The target was ribosome-binding factor A from Coprothermobacter.

Target sequence: MKPLRKERLQQAIKQELSKILLEDMNDERLKFVTITDVELSDDQKYLKVYFSTMPGKNSEQILQSLERVKGYVSGEVARTLRLRFAPEIKFELDNSIERGVRMVKLLEDLEKKDEVKEDESHEDESTDHTEETNEEP

Starting minibinder sequence: SEIEKRIEKYKRKLSPEQLEILEKITEKLKKINRKEAEELLLKEIEKMPDTAFSKALYLIVMKRIIENQ

This is the structural model for those sequences.
Amino acid sequence: MKPLRKERLQQAIKQELSKILLEDMNDERLKFVTITDVELSDDQKYLKVYFSTMPGKNSEQILQSLERVKGYVSGEVARTLRLRFAPEIKFELDNSIERGVRMVKLLEDLEKKDEVKEDESHEDESTDHTEETNEEP
Amino acid sequence: SEIEKRIEKYKRKLSPEQLEILEKITEKLKKINRKEAEELLLKEIEKMPDTAFSKALYLIVMKRIIENQ
């Protein structure tokens, strides 16, 4: 399948998945699911679906709800978009925001490490060791 | 500027929240000259799904590596 045609088909699948989860399901937990990306295999037999949830929602429970409906969702997507196959869906949690925030913190720690070294040599020498056991069990 | 054009292509697909994070990382990388930053970010990117966001992040790190040679 040509790259542009595959990209357009994947966007259509993403939109249809979002519609199905919002409108066709009785499980209220699925209304808090955002489809962030999809990846369709070249033979169209396999579909990886990336999703995120709102903060504070139980992602494991939501994944279980998604797994329970994946047969129905696959069939609807294939019917509506006239796919060659009802693809085998794998749902995968997309933690990219959380990882992005972690990346910012990693860079902040590197930046702060240079800054603290200069501040320590300037401020004082009496910085004590009250904080050396911040490791928890 | 091919790498910049690819970055902008992926940025168009990102949510406002993802864009904010991308811009924060870009600005902090300008302030940090340590190669350690590149290695740490690449390790995190490897753990992300292969989406527009992770692709944009990867290209930002690669652009820095190329420009610092």

All structures and binding outcomes described here were predicted by a model, not measured.

## Mutant 1: position 52

Alanine 52, in the binder's fourth helix, was changed to methionine. The alanine had only grazed target Asp37. Predicted affinity was essentially unchanged, so the starting design remained the current lead. Methionine also did no more than graze Asp37, suggesting that its extra length found little to hold.

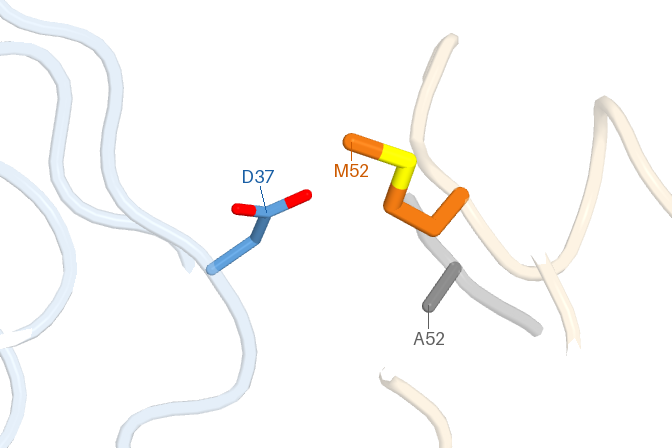
Alanine 52 to methionine near target Asp37, with the old side chain in gray, the new one in orange and target residues in blue. Throughout, dashed lines are the polar contacts of just the one model drawn; the description keeps to bonds found in a majority of the models.

## Mutant 2: positions 32, 44 and 53

This mutant combined isoleucine 32 to valine, glutamate 44 to phenylalanine and phenylalanine 53 to glutamine. The isoleucine had touched target Leu107 and Glu111, the glutamate had formed salt bridges with target Arg99 and Arg102, and the phenylalanine had rested against target Ser96.

The set was predicted to destabilize the complex greatly and was dropped. Binder Val32 traded target Leu107 for Leu110, and Gln53 hydrogen-bonded to target Ser96. Binder Phe44 lay against both arginines without balancing their charge, a plausible cost that could not be separated from the other substitutions.

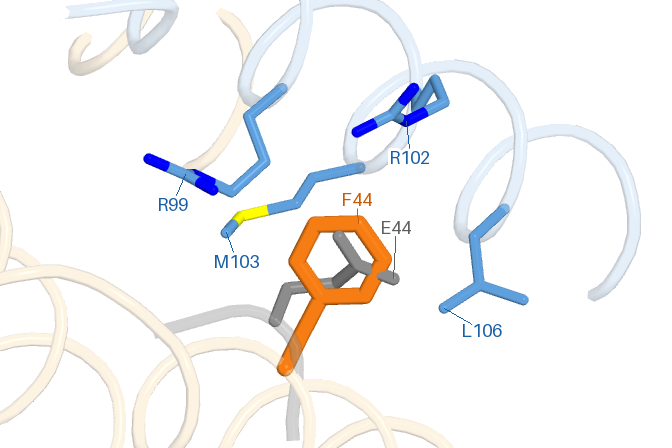
Glutamate 44 to phenylalanine, with target Arg99, Arg102, Met103 and Leu106.

## Mutant 3: position 51

Threonine 51, a binder loop residue touching target Asp37, was changed to serine. Predicted affinity held steady, and the substitution was not kept. Serine leaned against target Tyr50 instead, so threonine's methyl group appeared dispensable.

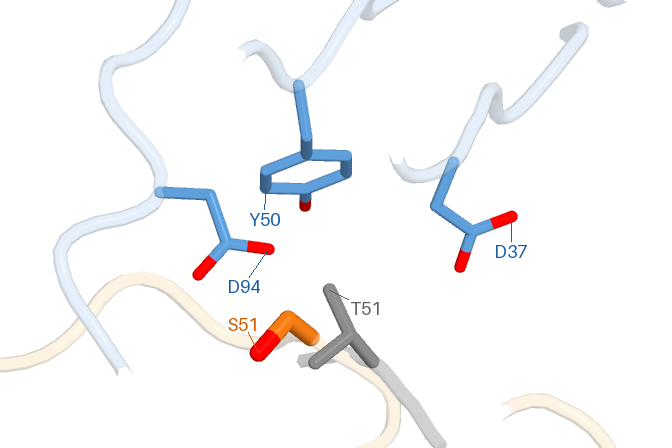
Threonine 51 to serine, with target Asp37, Tyr50 and Asp94.

## Mutant 4: position 45

Isoleucine 45 to threonine altered a third-helix residue that touched target Met103. The complex was predicted to be about as stable as before, and isoleucine stayed. The smaller threonine scarcely reached Met103, perhaps tolerably because several other binder residues covered it.

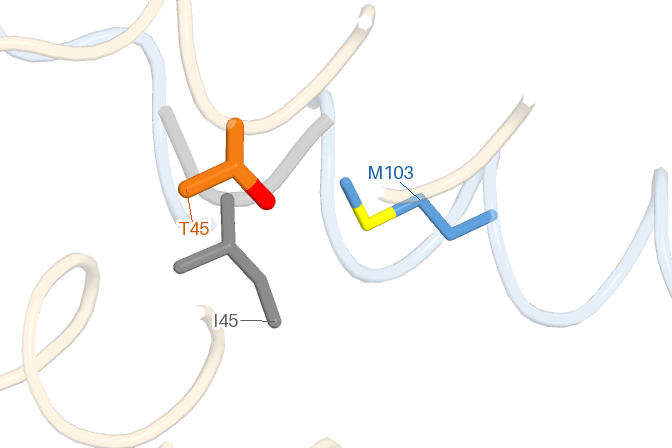
Isoleucine 45 to threonine beside target Met103.

## Mutant 5: positions 17, 31 and 57

The substitutions were glutamate 17 to aspartate, lysine 31 to leucine and leucine 57 to methionine. The original residues had, respectively, touched target Ile97, grazed Glu111 and rested on Met103. Together they left predicted affinity about level, and none was carried forward. Aspartate lost steady contact with the target, while the other two reproduced their predecessors' contacts.

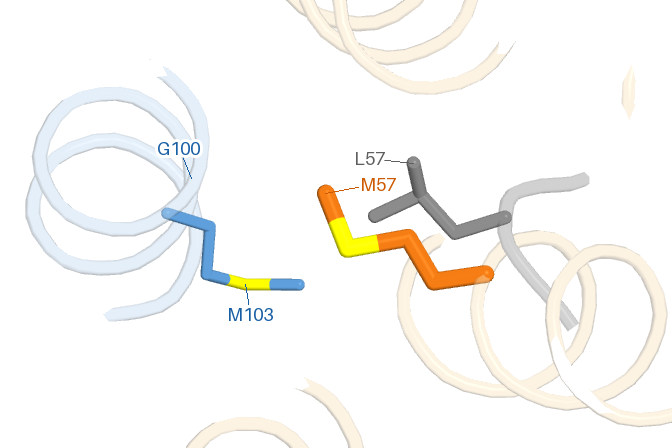
Leucine 57 to methionine, with target Gly100 and Met103.

## Mutant 6: position 37

Alanine 37, in the binder's third helix, was changed to leucine. It had hardly reached target Leu107 and Leu110. Predicted affinity was higher, and this mutant became the current lead.

The new leucine settled against Leu107. Elsewhere, binder Lys24 gained contact with target Val104, while binder Leu29, Glu36 and Leu40 lost contacts with the two target leucines. The gain probably came from filling space beside a hydrophobic surface that alanine was too short to cover.

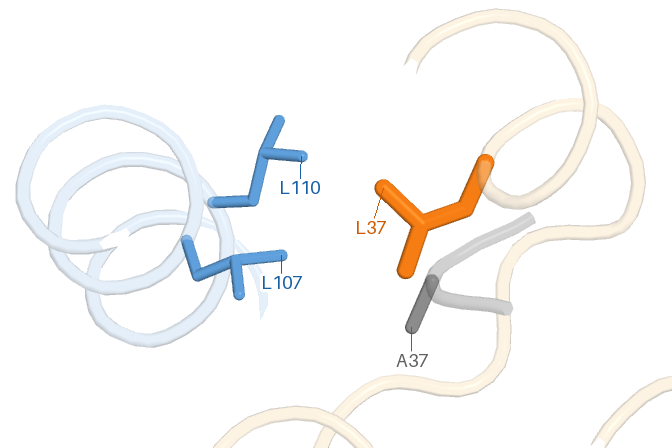
Alanine 37 to leucine, with target Leu107 and Leu110.

## Mutant 7: position 31

Lysine 31 to alanine shortened a second-helix residue that, in the current lead, formed a salt bridge with target Glu111. Predicted affinity hardly moved, and lysine was retained. Alanine only brushed the glutamate. Exposed salt bridges often contribute little because water competes for both charges, which may have applied here.

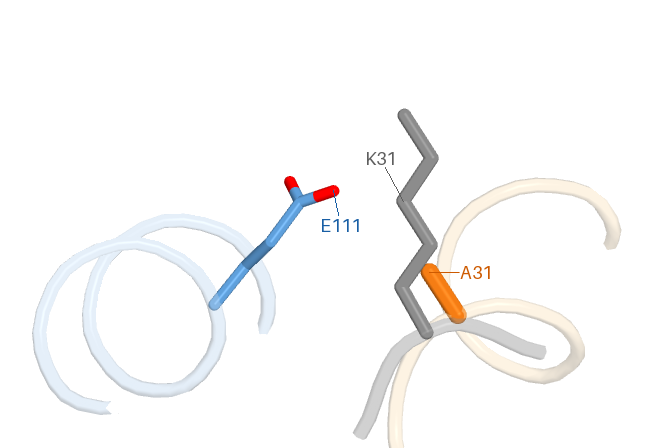
Lysine 31 to alanine beside target Glu111.

## Mutant 8: position 17

Glutamate 17 to lysine reversed the charge of a second-helix residue lying against target Ile97. This was predicted neither to stabilize nor to destabilize the complex appreciably, and it was set aside. Lysine made only a marginal contact with Ile97, suggesting that neither charge nor close packing mattered much here.

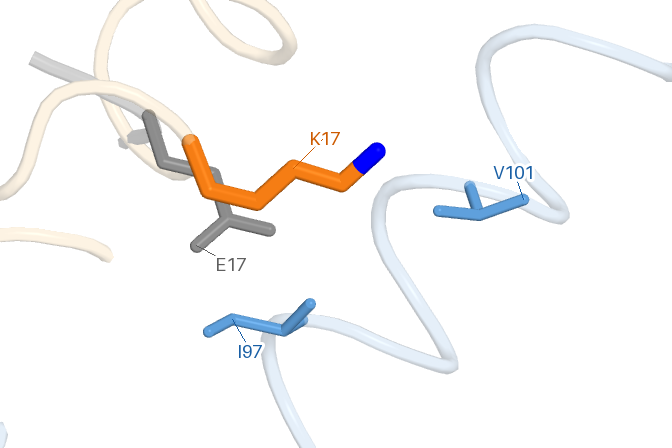
Glutamate 17 to lysine, with target Ile97 and Val101.

## Mutant 9: positions 31, 37 and 44

Lysine 31 to glutamine came with leucine 37 to lysine and glutamate 44 to tyrosine. The old lysine and glutamate had formed salt bridges with target Glu111 and Arg99, respectively, and the leucine had covered target Leu107.

Predicted affinity was far lower, and the current lead stood. Both salt bridges disappeared, although binder Tyr44 hydrogen-bonded to the backbone of target Arg99. Binder Lys37 touched target Leu110 instead of Leu107. Lost charge pairing and lost hydrophobic cover could each have contributed.

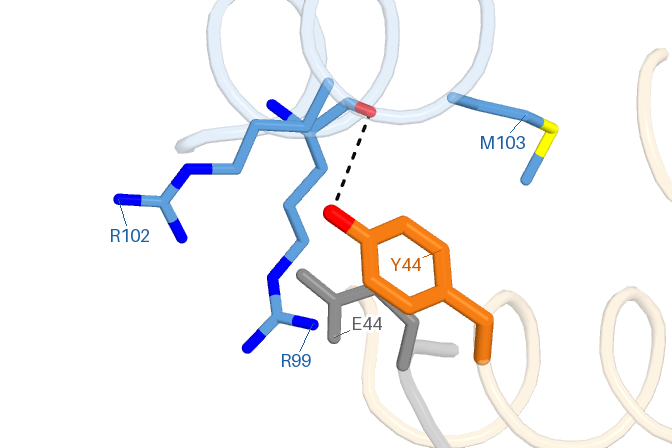
Glutamate 44 to tyrosine, with target Arg99, Arg102 and Met103.

## Mutant 10: position 34

Arginine 34, in a binder loop, was changed to histidine. It had touched target Leu110 and formed a salt bridge with target Asp114. No clear change in predicted affinity followed, so arginine stayed. Histidine kept the Leu110 contact without the bridge, implying that this charge pair added little.

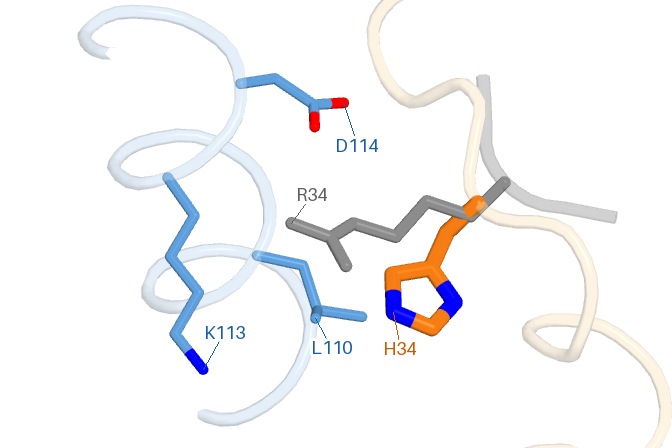
Arginine 34 to histidine, with target Leu110, Lys113 and Asp114.

## Mutant 11: position 9

Lysine 9 to arginine changed a first-helix residue that lightly touched target Glu7. Predicted affinity was similar, and the substitution was not adopted. Arginine offered the same charge and an equally tenuous contact, which likely explained the tie.

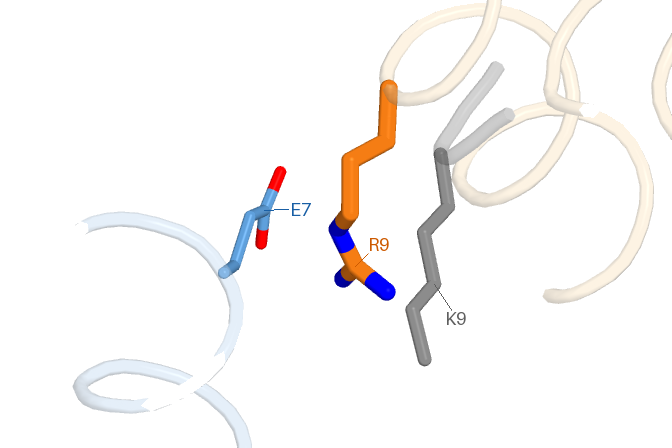
Lysine 9 to arginine near target Glu7.

## Mutant 12: positions 13, 33 and 44

This mutant carried lysine 13 to glycine, asparagine 33 to lysine and glutamate 44 to aspartate. The first-helix lysine had formed a salt bridge with target Glu7, the loop asparagine had no stable target partner, and the glutamate had paired with target Arg99 while touching Met103.

The combination was predicted to stabilize the complex and became the current lead. Binder Gly13 gave up the Glu7 bridge but made a backbone hydrogen bond to target Lys14. Binder Asp44 preserved the Arg99 bridge and Met103 contact, Lys33 found no steady partner, and Leu29 regained target Leu107. The new hydrogen bond or the shorter acid may have helped, but neither was tested alone.

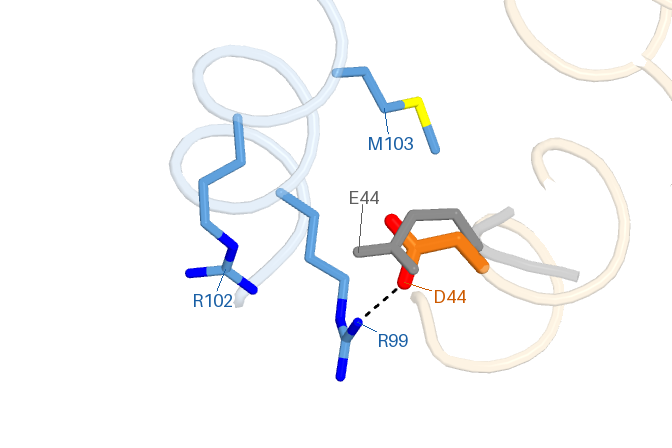
Glutamate 44 to aspartate, with target Arg99, Arg102 and Met103.

## Mutant 13: position 48

Methionine 48, a binder loop residue lying against target Ser96 and Arg99, was changed to leucine. Predicted affinity was much lower, and methionine was kept.

Leucine retained Arg99 but lost Ser96. Contacts also shifted farther away, with binder Ile25 losing target Val104 and Leu107. Methionine's long, flexible, unbranched side chain probably fitted this site in a way that branched leucine could not, despite their shared hydrophobic character.

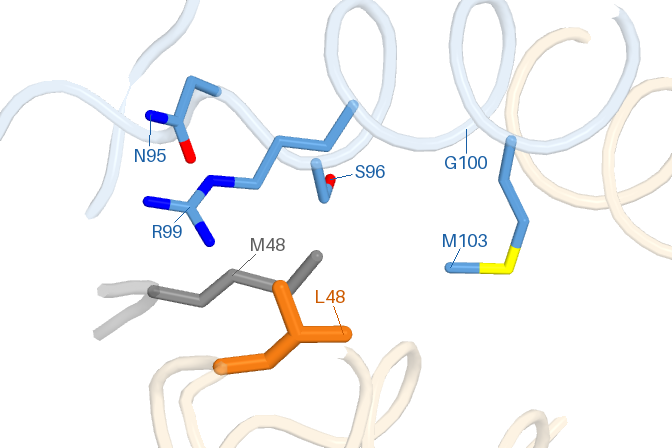
Methionine 48 to leucine, with target Asn95, Ser96, Arg99, Gly100 and Met103.

## Mutant 14: positions 34, 47 and 48

Arginine 34 to threonine was combined with lysine 47 to tyrosine and methionine 48 to threonine. The arginine had contacted target Leu110 and Asp114, the lysine had sat against the similarly charged target Arg99, and the methionine had spanned target Ser96 and Arg99.

These substitutions were predicted to destabilize the complex severely and were discarded. Tyrosine replaced the like-charge pairing with a hydrogen bond to Arg99, but neither threonine held a steady target contact. Given mutant 13, losing methionine was a likely contributor.

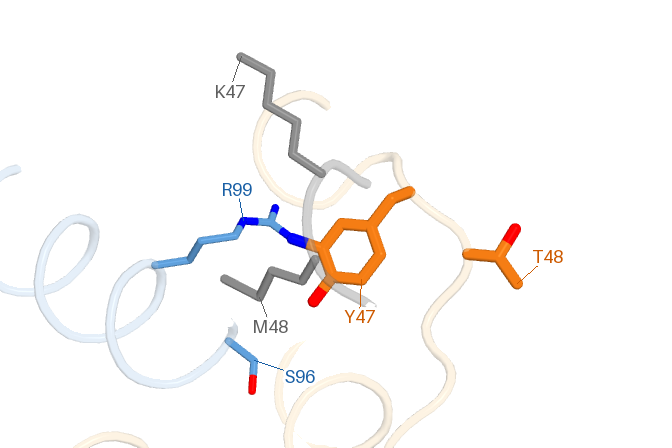
Methionine 48 to threonine and lysine 47 to tyrosine near target Ser96 and Arg99, with the old binder overlaid on the new pose.

## Mutant 15: position 13

Glycine 13, whose backbone hydrogen-bonded to target Lys14, was changed to aspartate. The mutant had lower predicted affinity, so glycine remained. Aspartate touched target Gln11, and the hydrogen bond was absent in this model. Having no side chain may have let the binder backbone approach this target helix more comfortably.

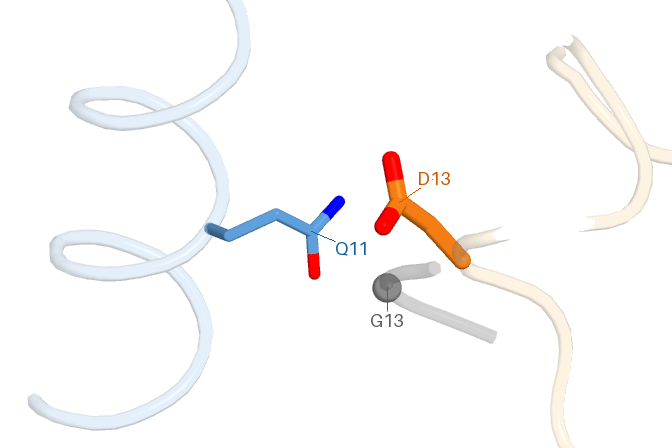
Glycine 13 to aspartate beside target Gln11.

## Mutant 16: position 15

Serine 15 to isoleucine changed a binder loop residue with no lasting target contact. It was predicted to stabilize the complex, and the mutant became the current lead. Isoleucine lightly brushed target Lys14, Thr34 and Ile97. It may have buried some nonpolar surface, but such faint contacts did not fully explain the gain.

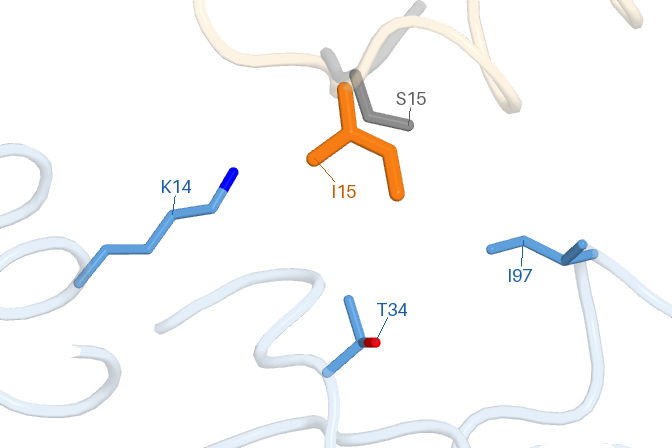
Serine 15 to isoleucine, with target Lys14, Thr34 and Ile97.

## Mutant 17: position 32

Isoleucine 32 to valine was now tested alone, at a loop position touching target Leu107 and Glu111. Predicted affinity stayed about the same, and isoleucine was retained. Valine kept Glu111 and exchanged Leu107 for target Leu110, apparently an even trade. This suggested that the other substitutions had caused the loss in mutant 2, although the background differed.

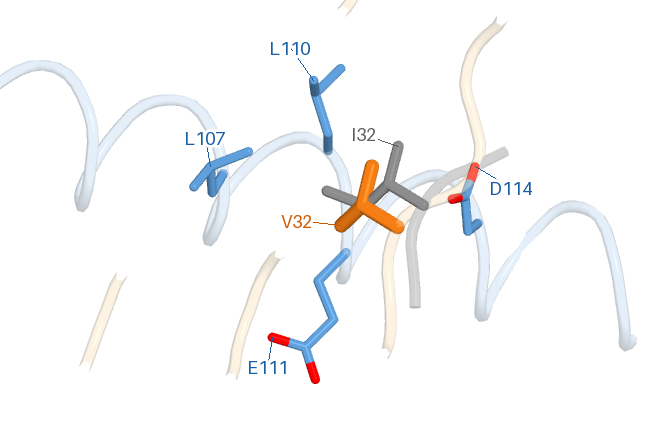
Isoleucine 32 to valine, with target Leu107, Leu110, Glu111 and Asp114.

## Mutant 18: positions 13, 48 and 52

Glycine 13 to aspartate accompanied methionine 48 to histidine and alanine 52 to glutamate. The glycine and alanine had made backbone hydrogen bonds to target Lys14 and Asp37, respectively, while the methionine had touched target Ser96 and Arg99.

Predicted affinity was sharply lower, leaving the current lead in place. Both backbone bonds survived, so aspartate did not necessarily prevent the one to Lys14. Histidine, however, only skimmed target Tyr50, Glu92 and Arg99, and the new glutamate sat near the negatively charged target Glu7. Lost packing, charge repulsion and the previously unfavorable aspartate may all have contributed.

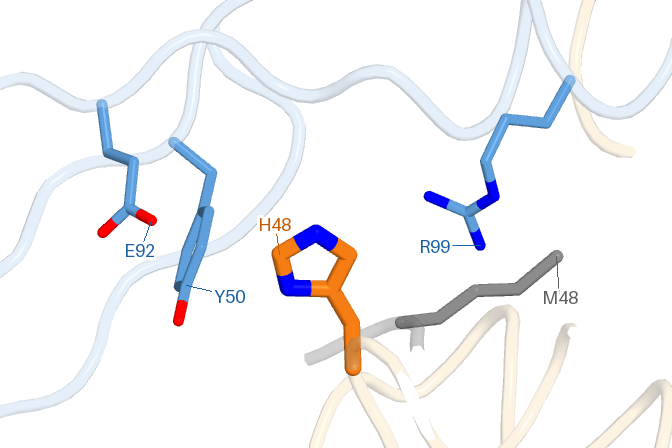
Methionine 48 to histidine near target Tyr50, Glu92 and Arg99, with the old binder overlaid on the new pose.

## Mutant 19: position 41

Leucine 41, a third-helix residue against target Met103, was changed to isoleucine. The predicted stability of the complex was essentially unaltered, and leucine stayed. Isoleucine made the same contact, suggesting that either branching pattern fitted.

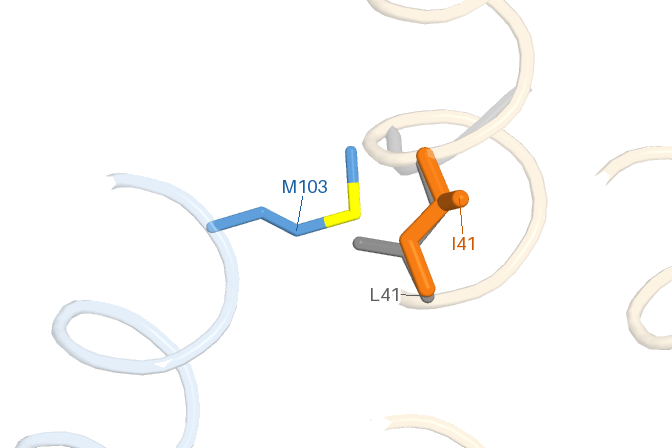
Leucine 41 to isoleucine beside target Met103.

## The final design

Mutant 16 was the best overall, with far higher predicted affinity than the starting design. It carried lysine 13 to glycine, serine 15 to isoleucine, asparagine 33 to lysine, alanine 37 to leucine and glutamate 44 to aspartate, and its interface was modelled with confidence.

Final sequence: SEIEKRIEKYKRGLIPEQLEILEKITEKLKKIKRKELEELLLKDIEKMPDTAFSKALYLIVMKRIIENQ

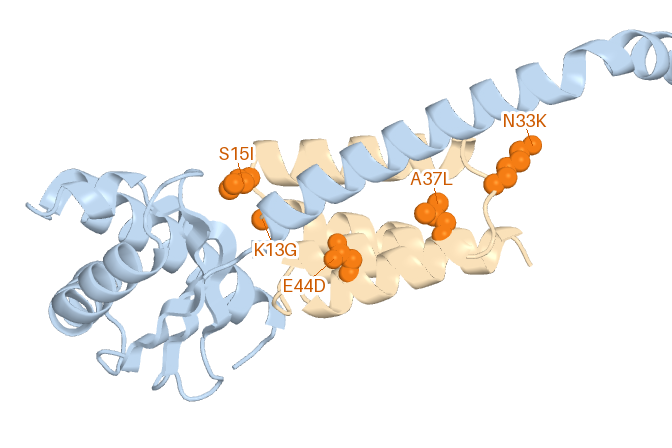
The final complex, with the target in pale blue, the binder in pale orange and side chains that differ from the start as orange spheres.

## What the predictions favored

The predictions favored hydrophobic cover along the target helix bearing Ile97, Met103, Val104 and Leu107. Binder Ile21, Ile25, Leu29, Ile32, Leu37, Leu41 and Leu57 supplied it. Single substitutions raised predicted affinity where a small residue with little contact gave way to a larger aliphatic one: leucine at 37 and isoleucine at 15. Extra bulk at 52 brought nothing.

Binder position 48 favored methionine against target Ser96 and Arg99. Every mutant replacing it had far lower predicted affinity, even with leucine as the only substitution. Position 44 appeared to suit an acid paired with target Arg99, although that evidence came entirely from combined substitutions. At position 13, beside target Lys14, glycine was preferred to aspartate. The salt bridges from binder positions 31 and 34 were individually dispensable.

The models argued against replacing binder Met48 or putting aspartate at 13. Less certainly, they also disfavored an aromatic residue at 44, lysine at 37 and an acid at 52 near target Glu7.